# Mutating a minibinder against MinC

The target is the probable septum site-determining protein MinC from Desulfotomaculum sp. MinC proteins help bacteria position their division site.

Target sequence: MLTKEIVSIKGTREGLVIVFDPNYEFEEIKKSLRNKMEAANNFFKGAKFTFGRAVQAISSQQRLEIENICQQYGLVPFPKASSLAFEGKNIKLFLKDPVLNNGLSEQAWLVPCPLRSGQEINCPGHLVVIGDVHSGAKVAAAGNVVVMGTCAGTVCAGEKNNYQAVIIALSIDKKSCLVIAGVNAEPGVNSNSLKKQAQIAFLEGQKIAIEPYPKNKLIFVETTE

Starting binder, 63 residues: SMTKEELKEFIKEKFEEFLKKLGLKWEVELTDKEGDKLYAFFRDKEDPDNYFSFNLILKEVAQ

Modelled complex:
């Protein structure tokens, strides 16, 4: 009746949920996952997948490794990993419901004014600020953060382990403090801070990358509406 | 002081300015919903089949 498995695969309406026991060594988890995929003989090819709560017990690098294993057998991550897909249409990132933010994901908070020194906001979902986030201001959001101005303060996106969260701003000042899913940006990551060009910050592996926002492409999280 | 319609026009203008700075030729329409909520509709001017929408909740910042 009860089975003790290192890795199990559960089906849902939206795809597969891959569950593993974090008390096993990570190399054993990878081996078990690979064995299950081999035993399935391409049965899961093309299926969307995500991980259960145990993914919170492993590093971002380890998560990328097991995601890569699944992709080798034709599974499609849901939501997508740290890499952003850029096409002229249907890329919906900053409004997408984070995996860990269900129930709060259909909405975004809109702050229709700049945030100034000493001001703080804590958002349970996505946040949009019309204006600057000044030095000494702090924003924390479980989802994406969009700053329609210069980001010079502290911005924490993807709280509660939402590794897909992004920060979008018209300019990211080199004095800003950026955090995504508990990962702090390293000093000097914003080497192009002198450019007046929209920028996107996201997790690439275990580090925050900041890049020019891709022109002529809309990056946002998919909405179910 | 600013009317509800003036506030919506301000928000619409800021969204359109922002999208334009991202290189996007998109239009934005806002409609009232209950309380402090707005319905935001975004449509690509060059491809009317390319659109999306979401709910916005207006927030004042507390000290």
């Amino acid at each position: 009746m009860l089975t003790k498995e290192i890795v199990s695969i559960k089906g849902t309406r939206e795809g597969l949920v891959i569950v593993f026991d974090p008390n096993y060594e990570f190399e054993e988890i990878k081996k078990s996952l690979r064995n299950k995929m081999e035993a399935a003989n391409n049965f899961f090819k093309g299926a969307k997948f995500t991980f259960g709560r145990a993914v919170q017990a492993i590093s971002s690098q380890q998560r990328l490794e097991i995601e890569n294993i699944c992709q080798q057998y034709g599974l499609v991550p849901f939501p997508k990993a740290s890499s952003l897909a850029f096409e002229g249409k249907n890329i919906k990132l900053f409004l997408k419901d984070p995996v860990l933010n269900n129930g709060l994901s259909e909405q975004a908070w809109l702050v229709p004014c700049p945030l100034r020194s000493g001001q703080e906001i804590n958002c349970p979902g996505h946040l949009v600020v019309i204006g600057d986030v000044h030095s000494g201001a702090k924003v924390a959001a479980a989802g994406n953060v969009v700053v329609m101005g210069t980001c010079a303060g502290t911005v924490c996106a993807g709280e509660k382990n939402n590794y897909q969260a992004v920060i979008i701003a018209l300019s990211i000042d080199k004095k800003s403090c950026l955090v995504i899913a508990g990962v702090n940006a390293e000093p000097g990551v914003n080497s192009n801070s002198l450019k007046k060009q929209a920028q996107i910050a996201f997790l690439e592996g275990q580090k925050i990358a900041i890049e020019p926002y891709p022109k002529n492409k809309l990056i946002f999280v998919e909405t179910t509406e | 002081s600013m009317t509800k319609e003036e506030l919506k026009e301000f928000i619409k203008e800021k969204f359109e300015e922002f999208l334009k700075k991202l290189g996007l030729k998109w239009e934005v329409e806002l409609t009232d919903k209950e309380g402090d909520k707005l319905y935001a509709f975004f449509r690509d001017k060059e491809d009317p089949d390319n659109y999306f929408s979401f709910n916005l909740i207006l927030k004042e910042v507390a000290q």

The site includes the target strand around W109 and L110, a hydrophobic surface formed by V128, I130, V146, M148 and L170, and a loop around N216. The binder lays its first helix on that surface and pairs its third strand with the target strand.

All structures and outcomes here are computed predictions, and none comes from an experiment. Each design is compared with the parent sequence, the best so far, and its mutations are kept only if it improves on that parent.

## Design 1: F to Y at position 10, F to W at 18, Y to R at 51

These mutations are expected to reduce affinity. In the helix, binder Y10 only grazes target I130, while W18 keeps its hydrophobic partners. Binder R51, on the third strand, gains a backbone hydrogen bond to target T12, but the binder moves and L22 loses its backbone bond to target N216. New contacts evidently need not mean a better design.

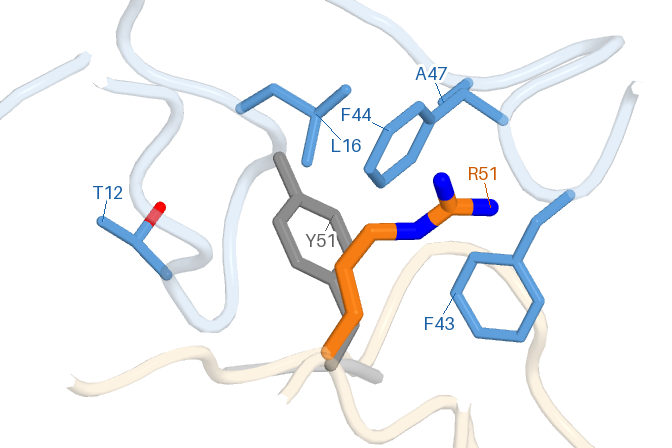
Y to R at position 51 near target T12 and A47, with the old binder overlaid on the new pose (old side chain gray, new orange, target residues blue). These views use one predicted model apiece and draw its polar contacts as dashes; the text counts only contacts that most of the models share.

## Design 2: N to D at position 55, L to V at 56, I to L at 57

Affinity is expected to fall with these third-strand mutations. Backbone pairing with target A108 and L110 survives, but the smaller binder V56 no longer reaches A108, and the bond to target N216 is lost. Lost packing may contribute, though no mutation is isolated.

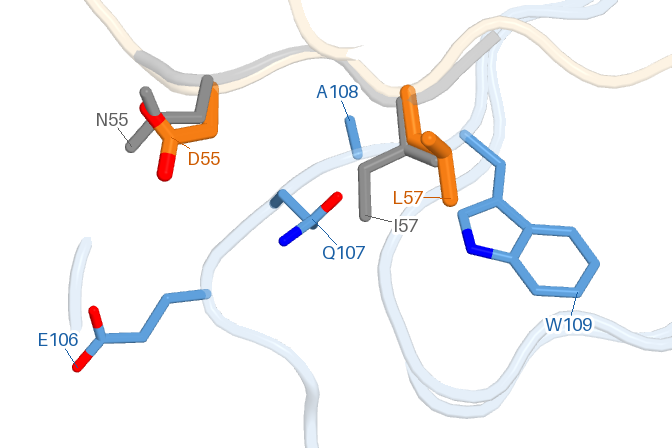
N to D at position 55 and I to L at 57 beside target E106 to W109, with the old binder overlaid on the new pose.

## Design 3: L to R at position 24, K to F at 37, N to Q at 55

This combination is expected to reduce affinity. Binder Q55 adds a backbone bond to target E106, and F37 brushes target Q107. However, loop residue R24 retains only target L218, where leucine also met N216 and K217. The N216 bond goes too, so a charge may fit this loop poorly.

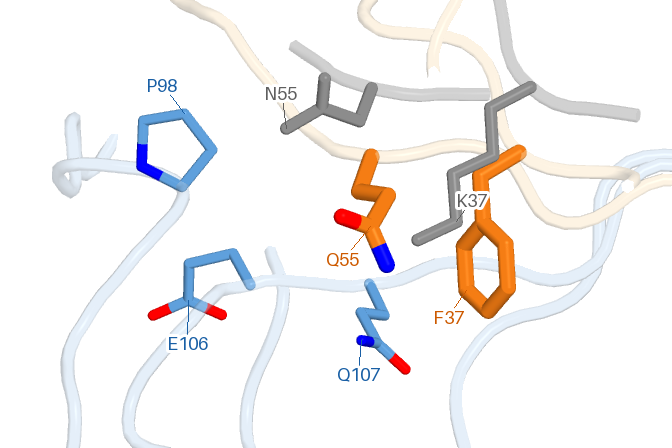
N to Q at position 55 and K to F at 37, with target P98, E106 and Q107.

## Design 4: F to H at position 18, L to F at 24, K to L at 59

A large reduction in affinity is expected, and the binder cannot be placed reliably. Histidine puts a polar ring where binder F18 lay against target V146, M148 and L170. That is a plausible cost, but the two loop mutations could also be responsible.

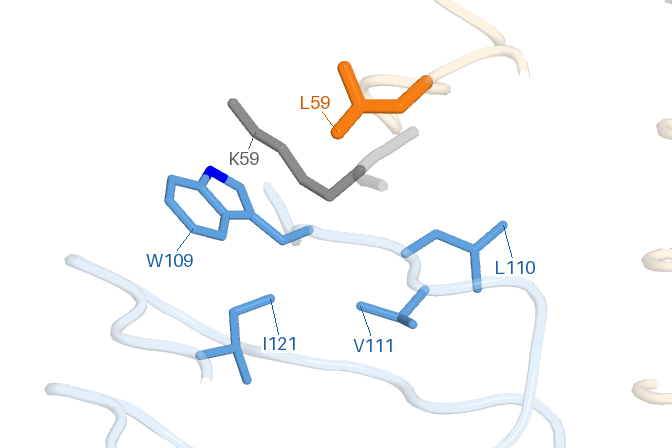
K to L at position 59, overlaid on the parent's pose near target W109, L110, V111 and I121.

## Design 5: F to I at position 18

This single mutation is expected to reduce affinity sharply, leaving no dependable model of the complex. Isoleucine is hydrophobic too, so greasiness alone seems insufficient. Its short, branched side chain probably cannot cover target V146, M148 and L170 as a flat ring does.

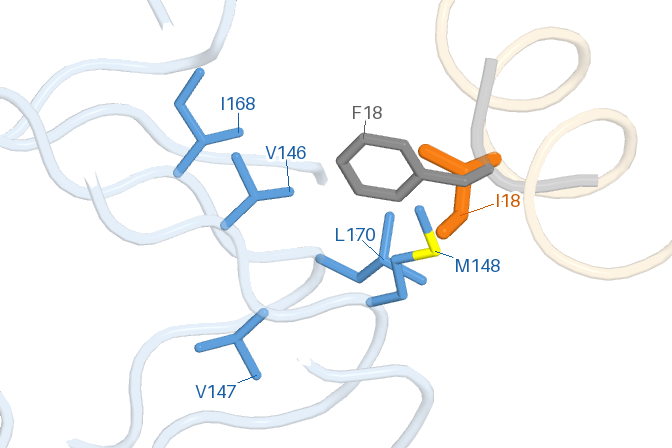
F to I at position 18, overlaid on the parent's pose near target V146, M148 and L170.

## Design 6: I to V at position 11, L to T at 22, I to N at 57

Much weaker affinity is expected, and the binder's placement is uncertain. In the parent, binder I11 meets target L110 and I130, L22 meets target Y213, and I57 meets target W109. Each replacement is smaller or more polar, which may strip hydrophobic contact from several regions at once.

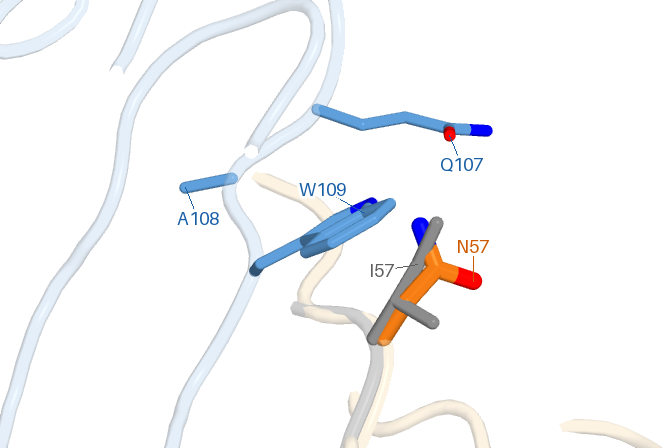
I to N at position 57, overlaid on the parent's pose near target Q107, A108 and W109.

## Design 7: F to L at position 52

Affinity is expected to stay about the same, so the parent stands. Binder L52, on the third strand, keeps contact with target L218 and adds F220 as the binder resettles. An aromatic ring appears dispensable here.

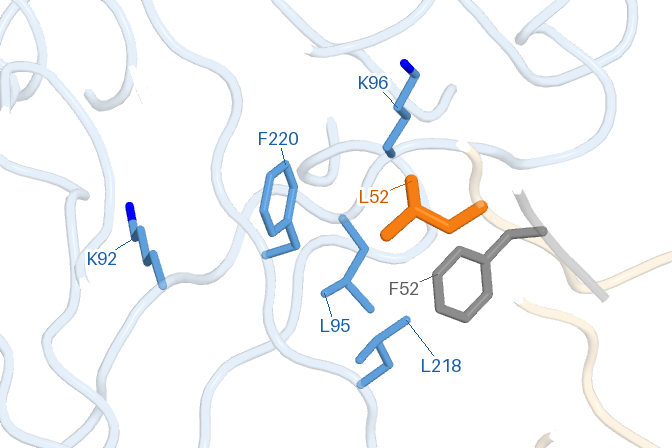
F to L at position 52, with target K92, L218 and F220.

## Design 8: K to N at position 25, K to I at 59, A to E at 62

These loop mutations are expected to enhance affinity, and all three pass into the new parent sequence. Binder I59 keeps the contact with target W109 and the backbone bond to L110, and now reaches V111 and I121. Binder E62 brushes target R116 and Q119, while N25 makes no lasting contact. Replacing a charge with a hydrophobe among nonpolar neighbors is the likeliest explanation, though it is not tested alone.

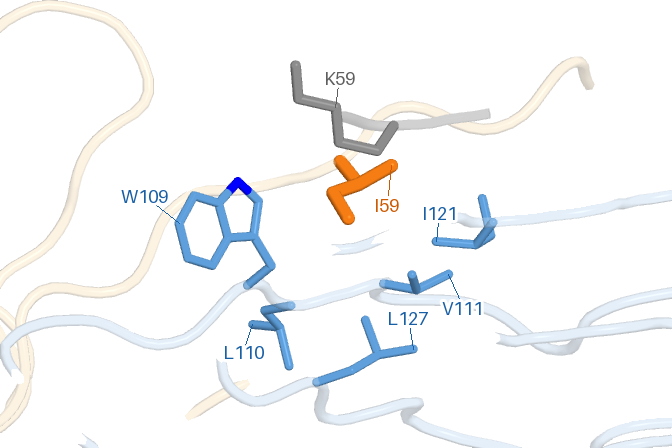
K to I at position 59, with target W109, V111 and I121.

## Design 9: I to L at position 11, I to F at 59, V to I at 61

Together these are expected to reduce affinity greatly. Binder F59 extends to target C123 and L127, but I61 loses target L115 and Q119, and helix residue L11 loses target I130. The N216 bond also disappears. The extra bulk may displace the binder from its other contacts.

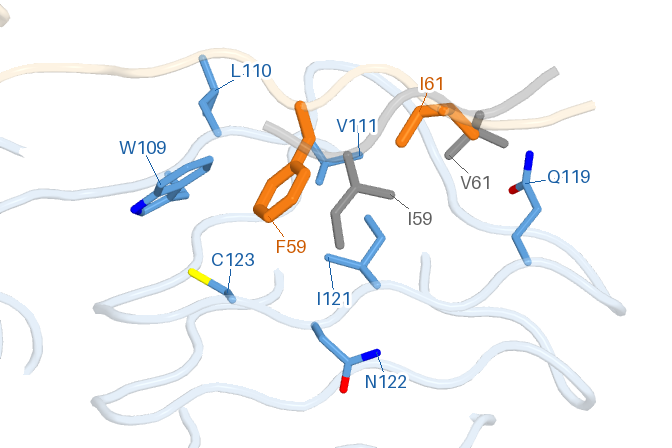
I to F at position 59 and V to I at 61, with target W109, V111, Q119 and C123.

## Design 10: K to F at position 14, T to F at 31, N to R at 55

Lower affinity is expected. Binder F14 adds target M148 to its helix contacts, R55 meets target Q107, and F31 stays off the interface. Meanwhile the N216 bond is lost and binder I59 leaves target I121, perhaps outweighing the local gains.

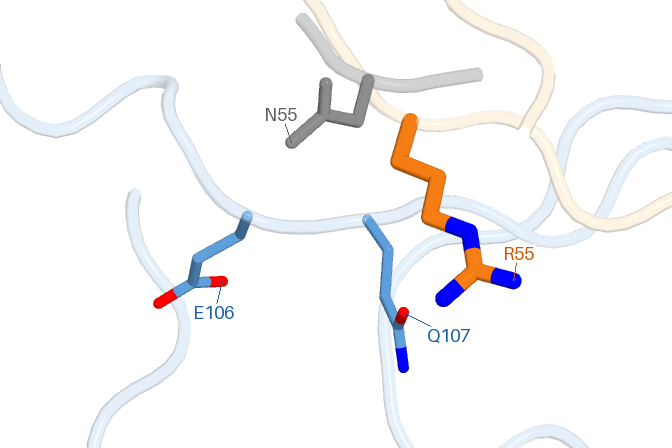
N to R at position 55, with target E106 and Q107.

## Design 11: F to K at position 15

This helix mutation is expected to reduce affinity severely, and no trustworthy bound arrangement emerges. Binder F15 rests against target V128 and M148. Lysine probably both removes that packing and pushes a charge into a nonpolar patch.

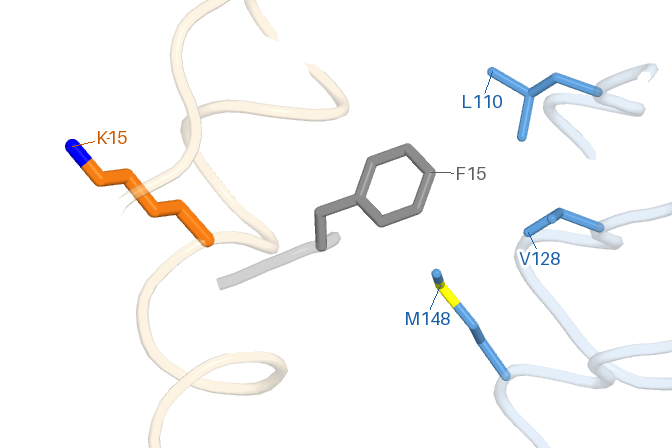
F to K at position 15, overlaid on the parent's pose near target L110, V128 and M148.

## Design 12: F to Y at position 18

Adding this hydroxyl is expected to reduce affinity. Binder Y18 still meets target V146, M148 and L170, so its contact partners do not explain the loss. The polar group may be costly to bury, and the binder moves enough for I59 to trade target I121 for L110.

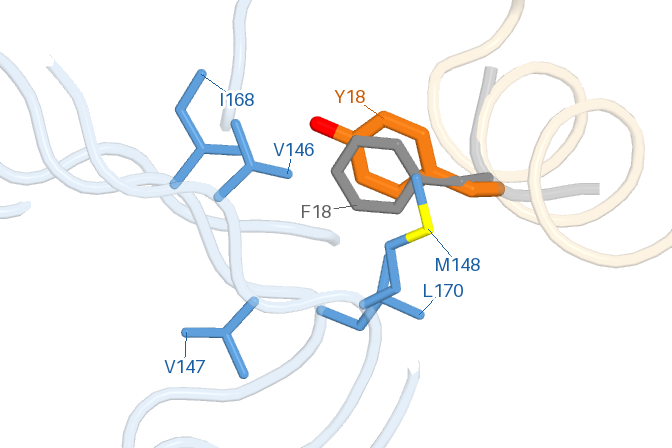
F to Y at position 18, with target V146, M148 and L170.

## Design 13: F to I at position 18, Y to F at 39, F to A at 54

A steep fall in affinity is expected. Binder I18 misses target V146, consistent with the short reach inferred in design 5. On the third strand, A54 gives up phenylalanine's contacts with target A108 and F220, while F39 remains outside the interface.

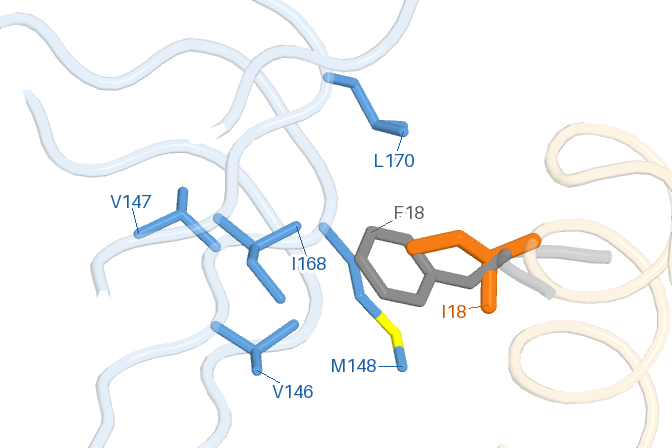
F to I at position 18, with target V146, M148, I168 and L170.

## Design 14: F to K at position 42, L to I at 56, E to D at 62

This design is expected to reduce affinity. Binder D62 gains a backbone hydrogen bond to target Q119, but I56 only skims target A108 and L110, and binder F15 leaves target V128. Position 42, on the second strand, has no regular target contact before or after, so any effect there is probably through the binder's fold.

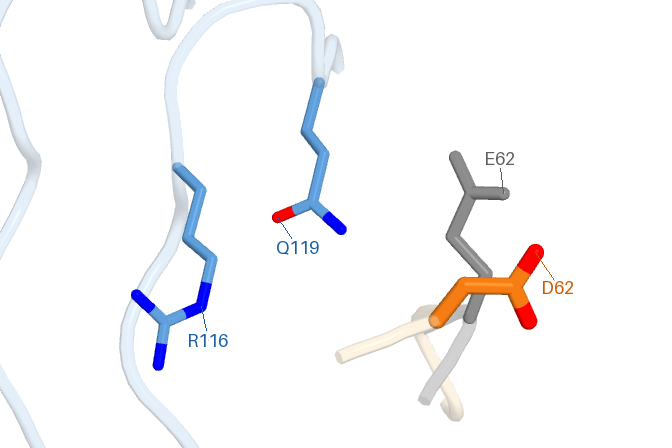
E to D at position 62, with target R116 and Q119.

## Design 15: L to I at position 7, L to E at 24, D to A at 49

Affinity is expected to decrease. Binder I7 loses a faint contact with target P112, and A49 grazes target T12, E14 and G15. Binder E24 hydrogen bonds to the backbone of target K217 but forfeits leucine's packing. As with arginine here, the N216 bond is lost, again suggesting that charge fits poorly.

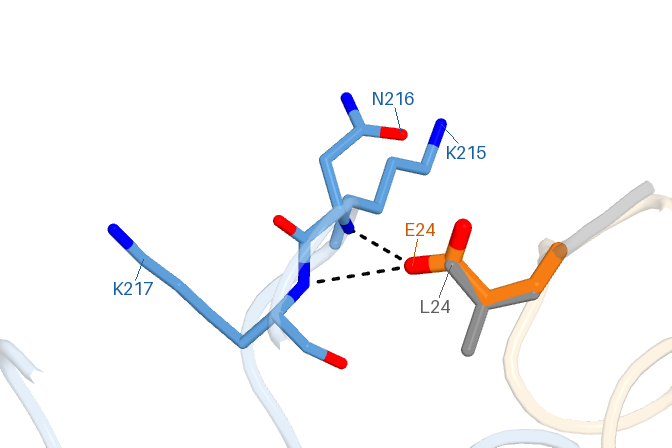
L to E at position 24 near target K215, N216 and K217, with the old binder overlaid on the new pose.

## Design 16: S to W at position 53, I to L at 57, V to S at 61

These mutations are expected to reduce affinity substantially. Binder W53 gains a hydrogen bond to target S105, and L57 preserves isoleucine's contacts. The small, polar S61 abandons target V111, C113, L115 and Q119, making it the leading suspect, though the bulky tryptophan could contribute.

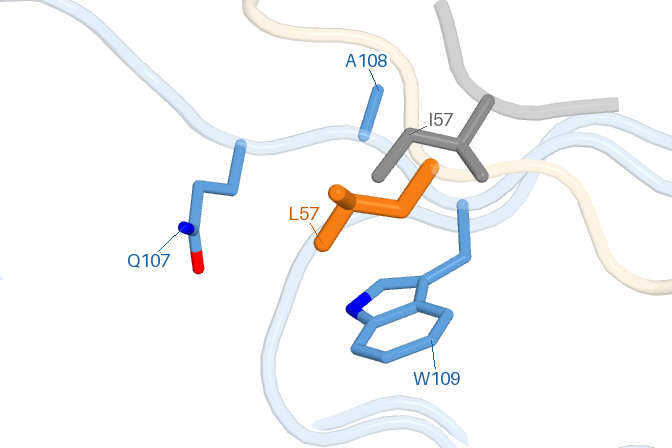
I to L at position 57, with target Q107, A108 and W109.

## Design 17: L to F at position 56

This mutation is expected to enhance affinity and joins the parent sequence. Leucine meets only target A108, whereas binder F56 also reaches L110 and V128. As the binder adjusts, its L7 and I11 settle against target P112, although its L24 leaves target K217. The ring probably fills space that valine, isoleucine and leucine leave open.

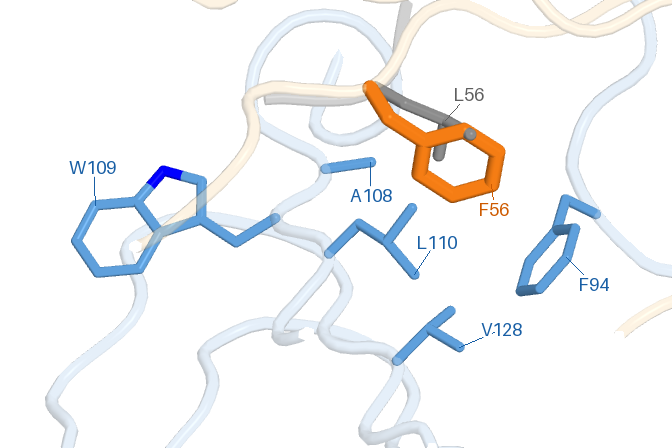
L to F at position 56, with target F94, A108, L110 and V128.

## Design 18: L to F at position 7, S to E at 53, I to N at 57

Reduced affinity is expected. Binder F7 still meets target P112, though I11 no longer does, and E53 loses serine's light contact with target L95 to D97. Binder N57 adds hydrogen bonds to target Q107 and the A108 backbone while staying against W109. The contacts offer no clear explanation, but new hydrogen bonds may not repay the water they displace.

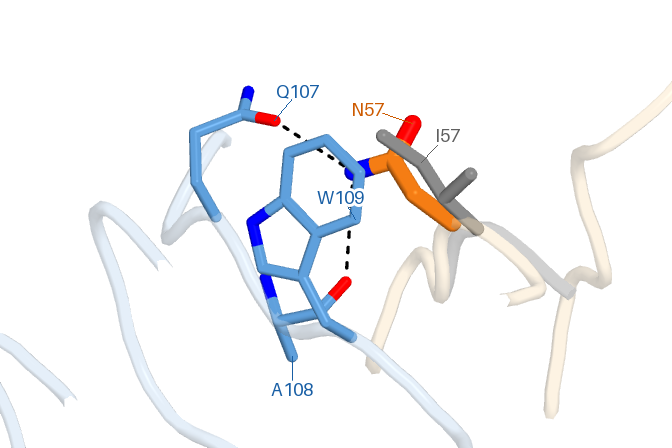
I to N at position 57 near target Q107, A108 and W109, with the old binder overlaid on the new pose.

## The resulting binder

Design 17 is the best overall, with a confidently modelled interface and higher expected affinity than the starting binder. It carries K to N at position 25, L to F at 56, K to I at 59 and A to E at 62.

Final sequence: SMTKEELKEFIKEKFEEFLKKLGLNWEVELTDKEGDKLYAFFRDKEDPDNYFSFNFILIEVEQ

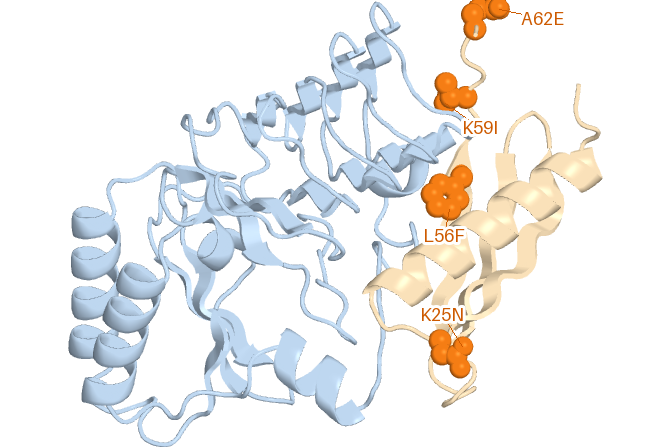
The whole final complex, with the target pale blue, the binder pale orange and the mutated side chains as orange spheres.

## What MinC wants from a binder

The predictions favor a hydrophobic helix face beside a paired strand. Single mutations give the firmest evidence: phenylalanine is favored at binder position 15 against target M148, at 18 against V146, M148 and L170, and at 56 against A108, L110 and V128. Position 52 accepts leucine or phenylalanine.

Evidence from combined mutations is less certain. It favors isoleucine at binder positions 57 and 59, whose backbones pair with the target strand and whose side chains meet W109, and valine at 61 near target L115. It also supports keeping binder I11 against target L110 and I130, F54 against target A108, and L22 and L24 by target N216.

The predictions argue against charge at binder position 15, and against either isoleucine or tyrosine at 18. More tentatively, they discourage charge at 24, small side chains at 54 and 61, and giving up hydrophobic packing to gain a hydrogen bond.